# Side-chain changes in a minibinder for an ArnR1-like winged helix-turn-helix protein

The target is an archaeal ArnR1-like winged helix-turn-helix domain-containing protein, or possibly one domain of it: MLNNYSDEEIKADIMYKLMRRGCWGAKYLPLESLVYWLSKKIKKNGKRIRKLIKELIKEGYLLAHKGGKTISLNPSLSNEIIKYIERIIG

The starting design is a minibinder of 69 residues: SKEALKAHKMLDALEPLSPRQRIKGLAKILVKVKKSFASGKLSEDNANHFKGEIAFARREAEAEIAAAQ

Co-folded model of the target and the binder:
């Protein structure tokens, strides 16, 4: 099955979904909800989506809470996150 | 969790409906989320998440109604 989305496009979409919901810092949502939403969009890519979420955490764009069960945007990198999303999504 | 998946699917089923129908369906999903939490079938984090998603979806539906006037 062909995948039309680059890693950067998926990363931008992850952060955009969090941003639209105001999930910065201590306001977080379940990782499994992100996986659910992205997996509908990118069939059979739950493993890839989880890998990209881990990369965003390592890069500092996302904060992991409750042992990694919930995720939010890192407000310390808000300008970088907004620019990332704008560059990829427009 | 199986209850979280059910909530996701119920929300998905509302997507093709009119904004007024979506608002009505969101009220029904909220009742189910509250009951699932009260019975211990849904975690607090998931219950809070779905309450927020329902509020978000309701605001979107209301905006669509306002924009159509």
């Amino acid at each position: 099955m062909l995948n039309n989305y680059s890693d950067e496009e998926i990363k931008a979409d992850i952060m955009y979904k969090l941003m639209r919901r105001g999930c910065w810092g201590a306001k977080y949502l379940p990782l499994e909800s992100l996986v659910y939403w992205l997996s509908k969009k990118i069939k059979k890519n739950g493993k890839r989506i989880r890998k990209l979420i881990k990369e965003l955490i390592k890069e500092g764009y996302l904060l992991a809470h409750k042992g990694g069960k919930t995720i939010s945007l890192n407000p310390s990198l808000s300008n970088e996150i907004i620019k990332y999303i704008e560059r990829i999504i427009g | 969790s199986k209850e979280a998946l059910k909530a996701h699917k119920m929300l998905d089923a509302l997507e093709p409906l009119s904004p007024r129908q979506r608002i009505k369906g969101l009220a029904k999903i909220l009742v189910k989320v509250k009951k699932s939490f009260a019975s211990g079938k849904l975690s607090e984090d998931n219950a809070n998440h779905f309450k927020g998603e329902i509020a978000f979806a309701r605001r979107e539906a209301e905006a669509e109604i306002a924009a159509a006037q």

The site on the target comprises R20, R21, S33, Y36, W37 and K40 in helices, T70 in a strand, and Y28, L29, P30 and K66 in loops. The binder meets this mix of positive charges and aromatic rings with its helices 1 and 3.

All structures here are predicted, and every verdict on binding is computed from them, not measured. Each round is compared with the template, the best design up to that point.

## Round 1: S43→D

Binder S43 lies in a loop and has no steady contact with the target. What does an aspartate do here?

Prediction: The variant comes out ahead, and D43 joins the template. It makes no steady contact either, so the contacts do not explain the gain. Extra negative charge may suit the positive site, or aspartate may steady the loop.

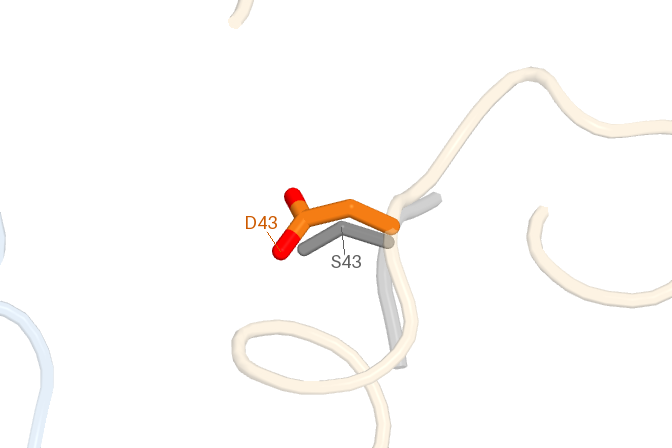
S43→D has no target residue near enough to draw; close-ups show the old side chain in gray, the new one in orange and any target residues in blue. Only one of the repeated predictions is pictured each time, with dashes for its possible hydrogen bonds; a bond that most other predictions lack is treated as absent in the text.

## Round 2: E53→I

On binder helix 3, E53 forms a salt bridge with target R21 and rests against both R21 and W37. How does nonpolar isoleucine compare?

Prediction: It comes out far behind, and the template keeps E53. The binder can no longer be placed confidently on the target. Isoleucine lacks both the charge and the reach of glutamate, and either could matter beside R21.

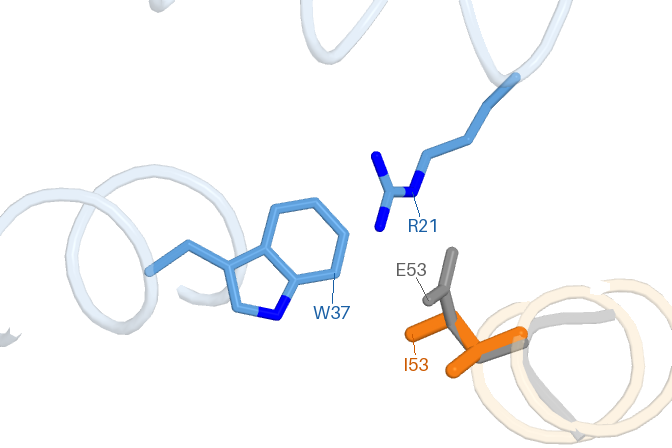
E53→I is laid onto the template's pose, with target R21 and W37.

## Round 3: H8→L and N46→M

H8, on binder helix 1, hydrogen-bonds to target S33 and lies against S33, Y36 and W37. N46, on helix 3, only grazes target P30. What follows when both become hydrophobic?

Prediction: The pair is expected to be very harmful and is set aside. No reliable binding arrangement emerges. Leucine's side chain cannot hydrogen-bond to S33, a plausible cost, although methionine may share the blame.

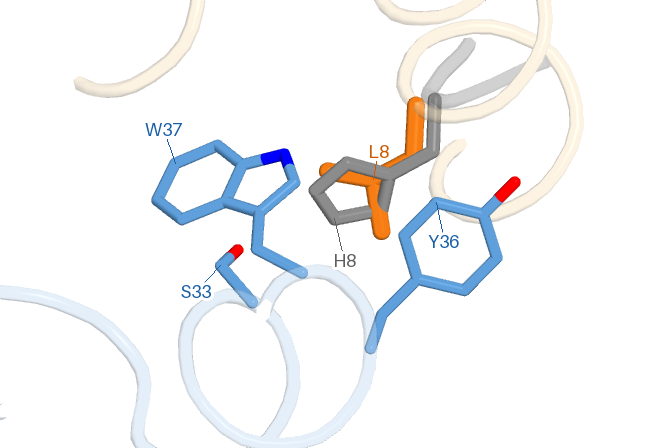
H8→L is shown with target S33, Y36 and W37.

## Round 4: K9→I and E15→F

On binder helix 1, K9 brushes target Y36, while E15 forms a salt bridge with target K40. What comes of trading these charges for nonpolar side chains?

Prediction: The variant falls far behind, so the template stands. Its position on the target is uncertain. Phenylalanine cannot pair with the charge of K40, which may matter, but the two changes cannot be judged separately.

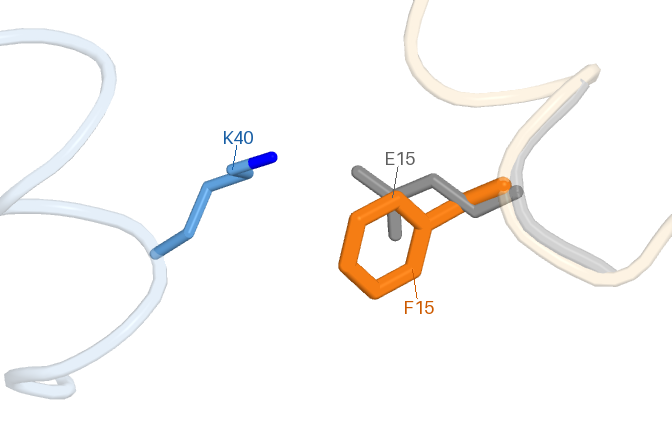
E15→F is laid onto the template's pose, beside target K40.

## Round 5: A57→R

A57, on binder helix 3, has no steady partner on the target. How does a long, positive arginine fare in its place?

Prediction: It comes out far ahead, and R57 is carried forward with D43. The arginine sits near target R21, where like charges would ordinarily repel. Binder F56 gains packing against R21, while E53 loses its packing there and D45 its packing against target K66; both keep their salt bridges. A better fit around R21 might outweigh the repulsion, but the contacts give no clear explanation.

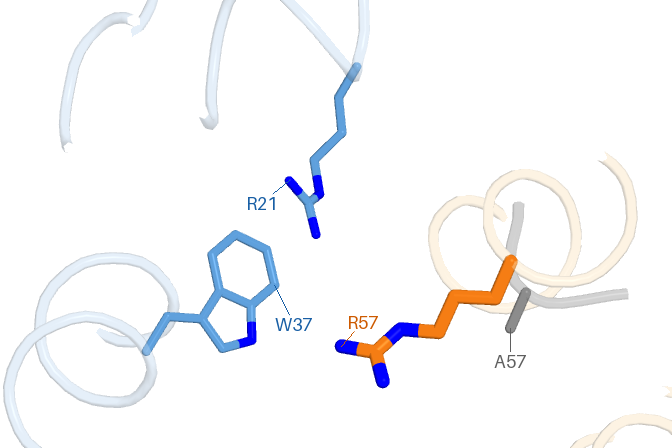
A57→R is shown with target R21 and W37.

## Round 6: E53→K

Binder E53 now pairs with target R21 and leans on W37. What happens when lysine reverses its charge?

Prediction: The reversal is expected to be very harmful, and E53 stays. The modelled complex has no dependable arrangement. Lysine probably turns attraction to R21 into repulsion, with the binder's own R57 adding positive charge nearby.

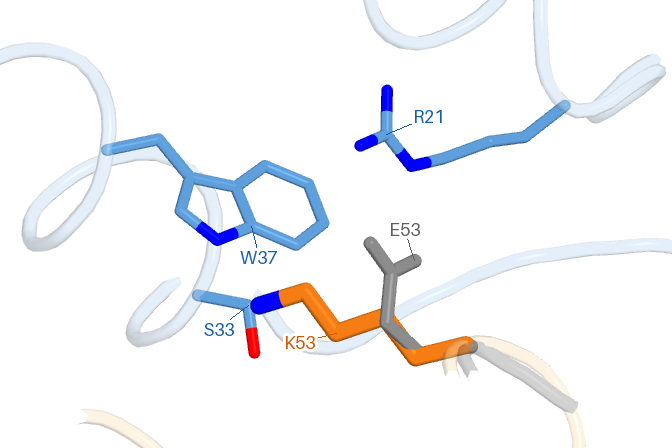
E53→K is laid onto the template's pose, with target R21, S33 and W37.

## Round 7: F56→E

F56, on binder helix 3, lies against target R20 and R21. Do these arginines favor a glutamate or the aromatic ring?

Prediction: Glutamate comes out far behind, and the template retains F56. E56 forms salt bridges with target K17 and R20, and binder D45 reaches target T70. However, binder E60 loses its bridge to R20, and R57 is no longer near R21. The new charge pairs seem a poor trade for a broad ring that can cover arginine side chains.

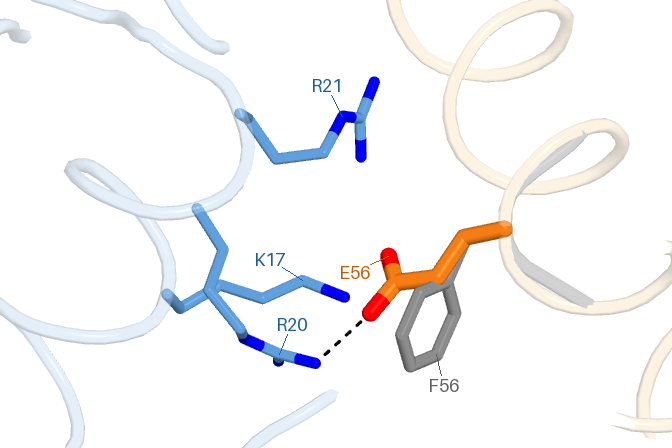
F56→E is shown with target K17, R20 and R21, the old binder laid onto the new pose.

## Round 8: E53→S and E60→A

Binder E53 bridges to target R21 and touches W37, while E60, farther along helix 3, bridges to target R20. What is the effect of two small, neutral replacements?

Prediction: Together they are expected to be very harmful, and neither is kept. The binder finds no convincing placement. Removing the acidic partners of both arginines is a likely cause, though each change's share is unknown.

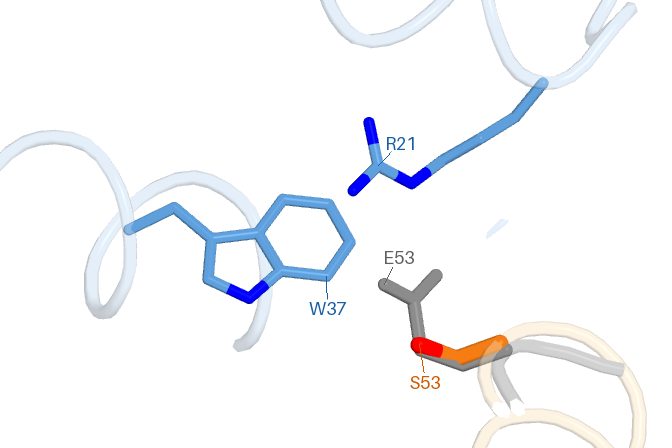
E53→S is laid onto the template's pose, with target R21 and W37.

## Round 9: E53→D and F56→A

Binder E53 contacts target R21 and W37, and F56 covers R20 and R21. What if both side chains shrink while the negative charge remains?

Prediction: This variant lands far behind and is dropped. How it would sit on the target is unclear. Aspartate has less reach and alanine has no ring, so either could loosen the fit around the arginines.

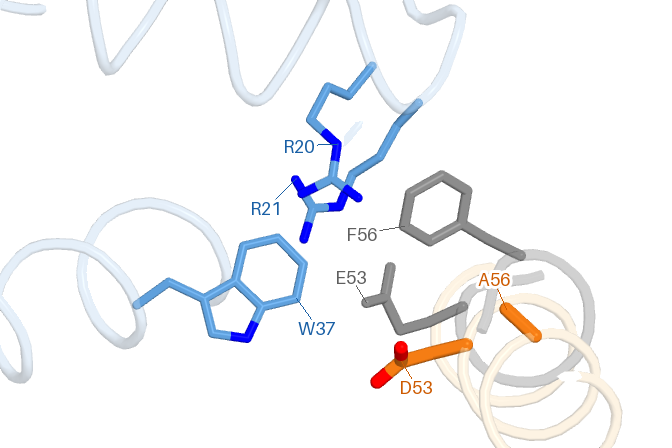
E53→D and F56→A are shown with target R20, R21 and W37.

## Round 10: E60→Q

Binder E60 makes a salt bridge with target R20. How does glutamine, similar in size but neutral, perform?

Prediction: The change is expected to be harmful, so E60 remains. Q60 makes only glancing contact with R20, while binder D45 regains packing against target K66. Since the shape is nearly the same, the lost charge is the likely reason.

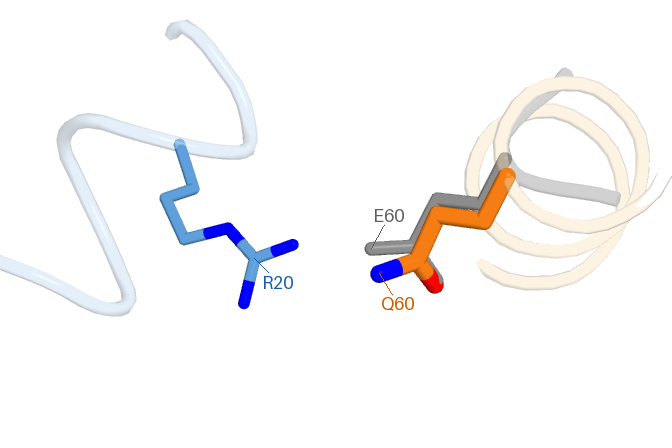
E60→Q is shown beside target R20.

## Round 11: D45→M and E53→D

On binder helix 3, D45 forms a salt bridge with target K66, and E53 engages R21 and W37. Where do a methionine and a shorter acid leave the design?

Prediction: It comes out behind, and the template is unchanged. M45 gives up the bridge and settles against target P30 and T70. D53 still pairs with R21, but neither it nor binder H8 packs against W37. Reduced cover of that tryptophan, the missing K66 bridge, or both could account for the result.

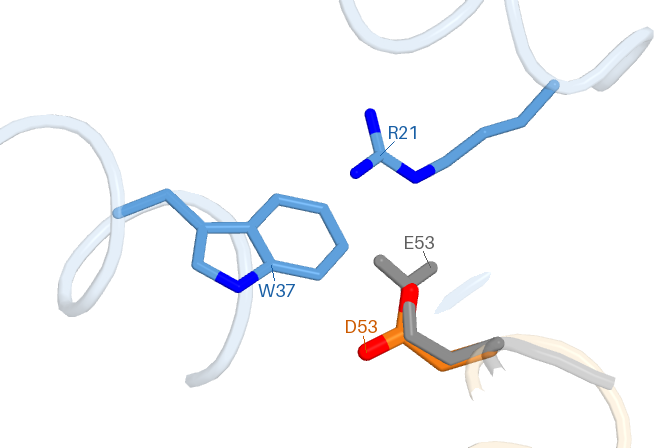
E53→D is shown with target R21 and W37.

## Round 12: A7→F and L11→F

Neither A7 nor L11, on binder helix 1, touches the target consistently. What do two phenylalanines bring?

Prediction: The pair is expected to be helpful, and F7 and F11 enter the template alongside D43 and R57. Neither ring makes steady target contact, though binder D45 again packs against target K66. The effect may be indirect, perhaps through the seating of helix 1, and cannot be assigned to either change alone.

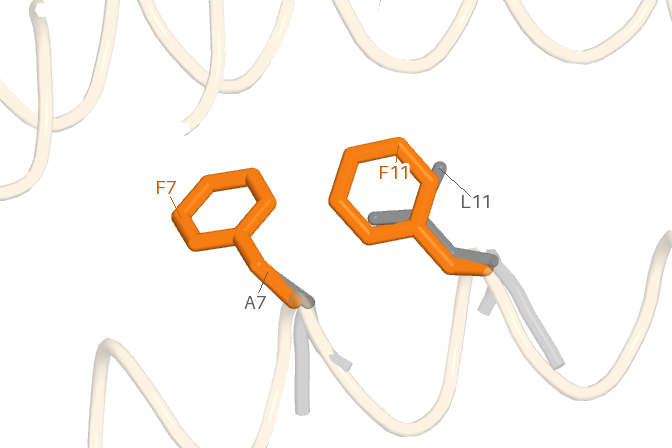
A7→F and L11→F are shown, with no target residue near enough to draw.

## Round 13: E60→H

Binder E60 still pairs with target R20 in this template. What does histidine do at this position?

Prediction: Histidine comes out behind, and glutamate is retained. H60 scarcely reaches R20. Like glutamine, histidine offers no negative charge, which supports the idea that the salt bridge is what counts here.

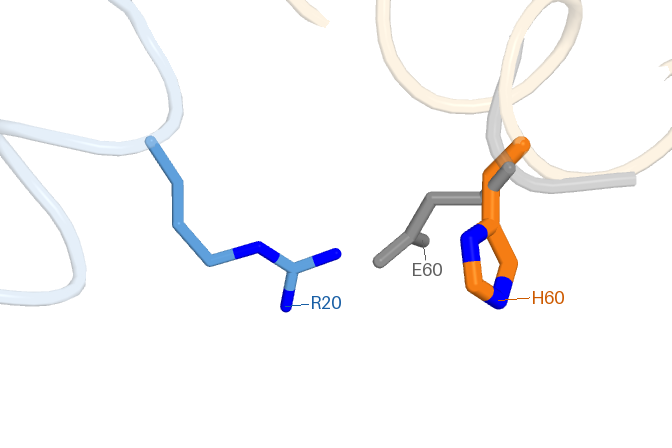
E60→H is shown beside target R20.

## Round 14: E53→D

Binder E53 bridges to target R21 and rests on W37. What happens when shortening it by one carbon is the only change?

Prediction: The variant finishes far behind, leaving E53 in place. D53 keeps the salt bridge but loses the packing against W37, suggesting that glutamate's length matters as well as its charge. The setback is smaller in round 11, but both the template and position 45 differ there.

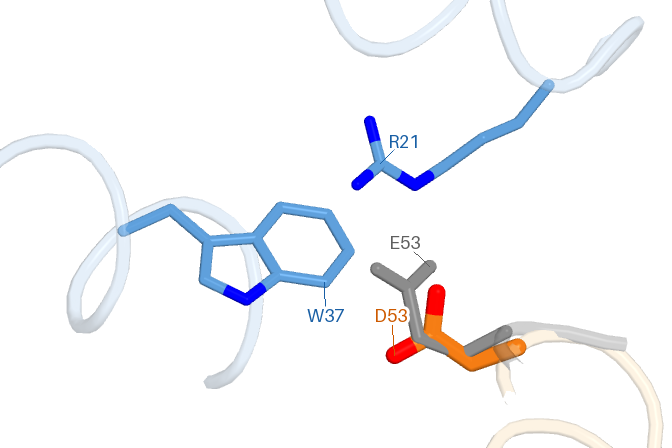
E53→D is shown on its own, with target R21 and W37.

## Round 15: F56→E

Binder F56 continues to lie against target R20 and R21. How does glutamate fare now that the template carries F7 and F11?

Prediction: The change is expected to be harmful and is not adopted. E56 again bridges to target K17 and R20. Binder D45 gains contact with T70, and N46 meets P30 and hydrogen-bonds to S33. Meanwhile, binder H8 and H49 lose their packing against target W37, and H49 loses its hydrogen bond to S33. Replacing the ring appears to unsettle the middle of the interface.

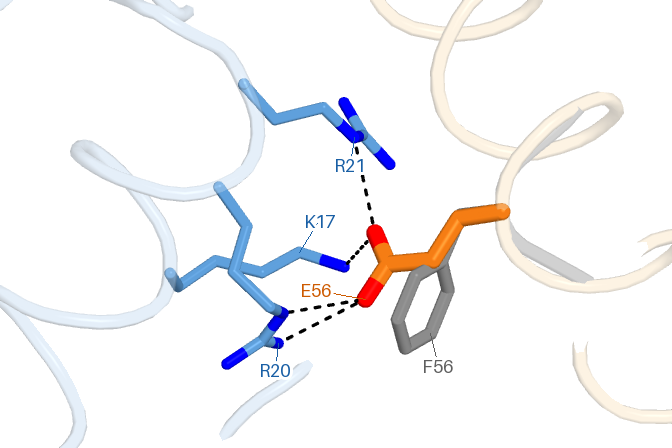
F56→E is shown with target K17, R20 and R21, the old binder laid onto the new pose.

## Round 16: H8→V and D45→W

Binder H8 hydrogen-bonds to target S33 and touches S33, Y36 and W37, while D45 lies against target K66 in a salt bridge. What results from valine and tryptophan at these positions?

Prediction: The design comes out far behind, and the template holds. V8 touches the same residues and makes a backbone hydrogen bond to W37, but lacks the bond to S33. W45 leaves K66 for target Y28, P30 and T70. Binder K9 gains packing against Y36, as do F11 and R57 against W37.

Against this, target Y36 loses its packing with binder L5 and its hydrogen bond with D12, and target K40 loses its bridge with E15. The added packing probably fails to make up for the lost polar pairings, though neither change is tested alone.

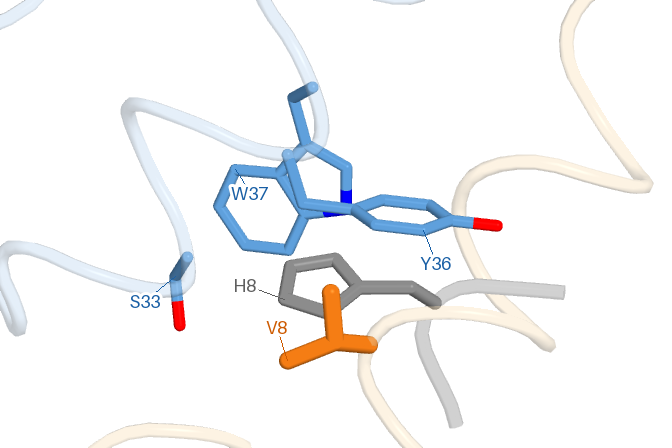
H8→V is shown with target S33, Y36 and W37.

## Round 17: F56→I

The ring of binder F56 spans target R20 and R21. How does isoleucine, also hydrophobic but smaller and branched, compare?

Prediction: Isoleucine comes out behind, so F56 stays. I56 packs against R21 but no longer R20, while binder D45 picks up target T70. Covering both arginines seems to call for a broader side chain.

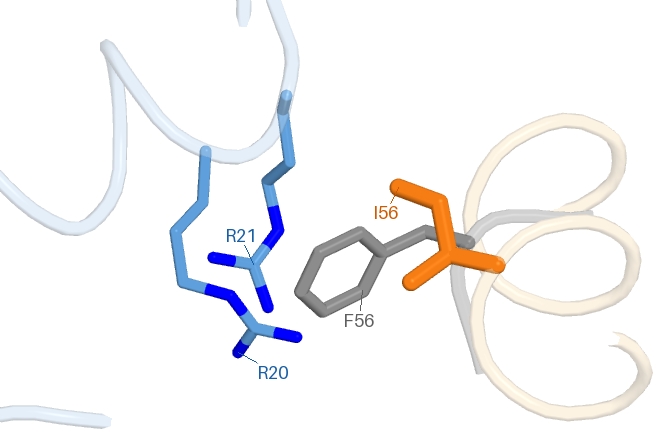
F56→I is shown with target R20 and R21.

## The resulting design

The best design overall carries S43→D, A57→R, A7→F and L11→F: SKEALKFHKMFDALEPLSPRQRIKGLAKILVKVKKSFASGKLDEDNANHFKGEIAFRRREAEAEIAAAQ

It comes out far ahead of the start in the prediction, and its interface is modelled with confidence.

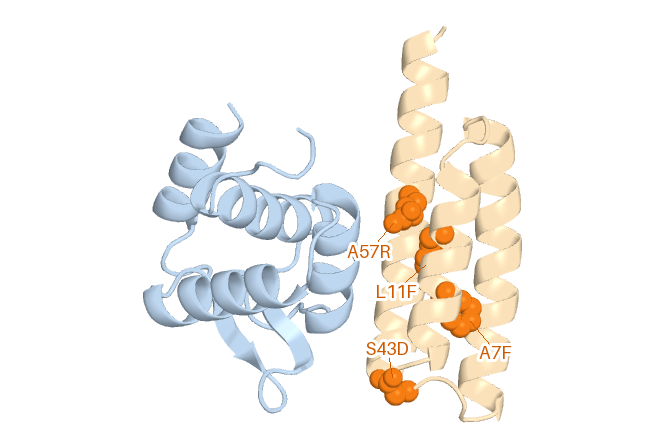
The whole final complex shows the target in pale blue and the binder in pale orange, with the side chains that differ from the start as orange spheres.

## What this target wants from a binder

Around target R20 and R21, the predictions favor two glutamates flanking an aromatic ring on binder helix 3. E53 has the charge to pair with R21 and the length to touch W37, F56 covers both arginines, and E60 supplies a negative partner for R20.

In the middle of the modelled interface, binder H8 and H49 hydrogen-bond to target S33 and pack against W37. Binder L5 and D12 meet target Y36, D12 and E15 pair with K40, and D45 pairs with K66. The case for these side chains is less direct, since H8, E15 and D45 change only in combinations, and L5, D12 and H49 are never varied.

The predictions also favor arginine at binder position 57, despite the nearby positive charge, along with aspartate at 43 and the phenylalanine pair at 7 and 11, which lack steady target contact. They disfavor shortening E53 or removing its negative charge, neutralizing E60, and replacing the ring of F56, even with a side chain that makes new salt bridges. Variants that exchange the binder's polar contacts for hydrophobic side chains consistently come out behind in the prediction.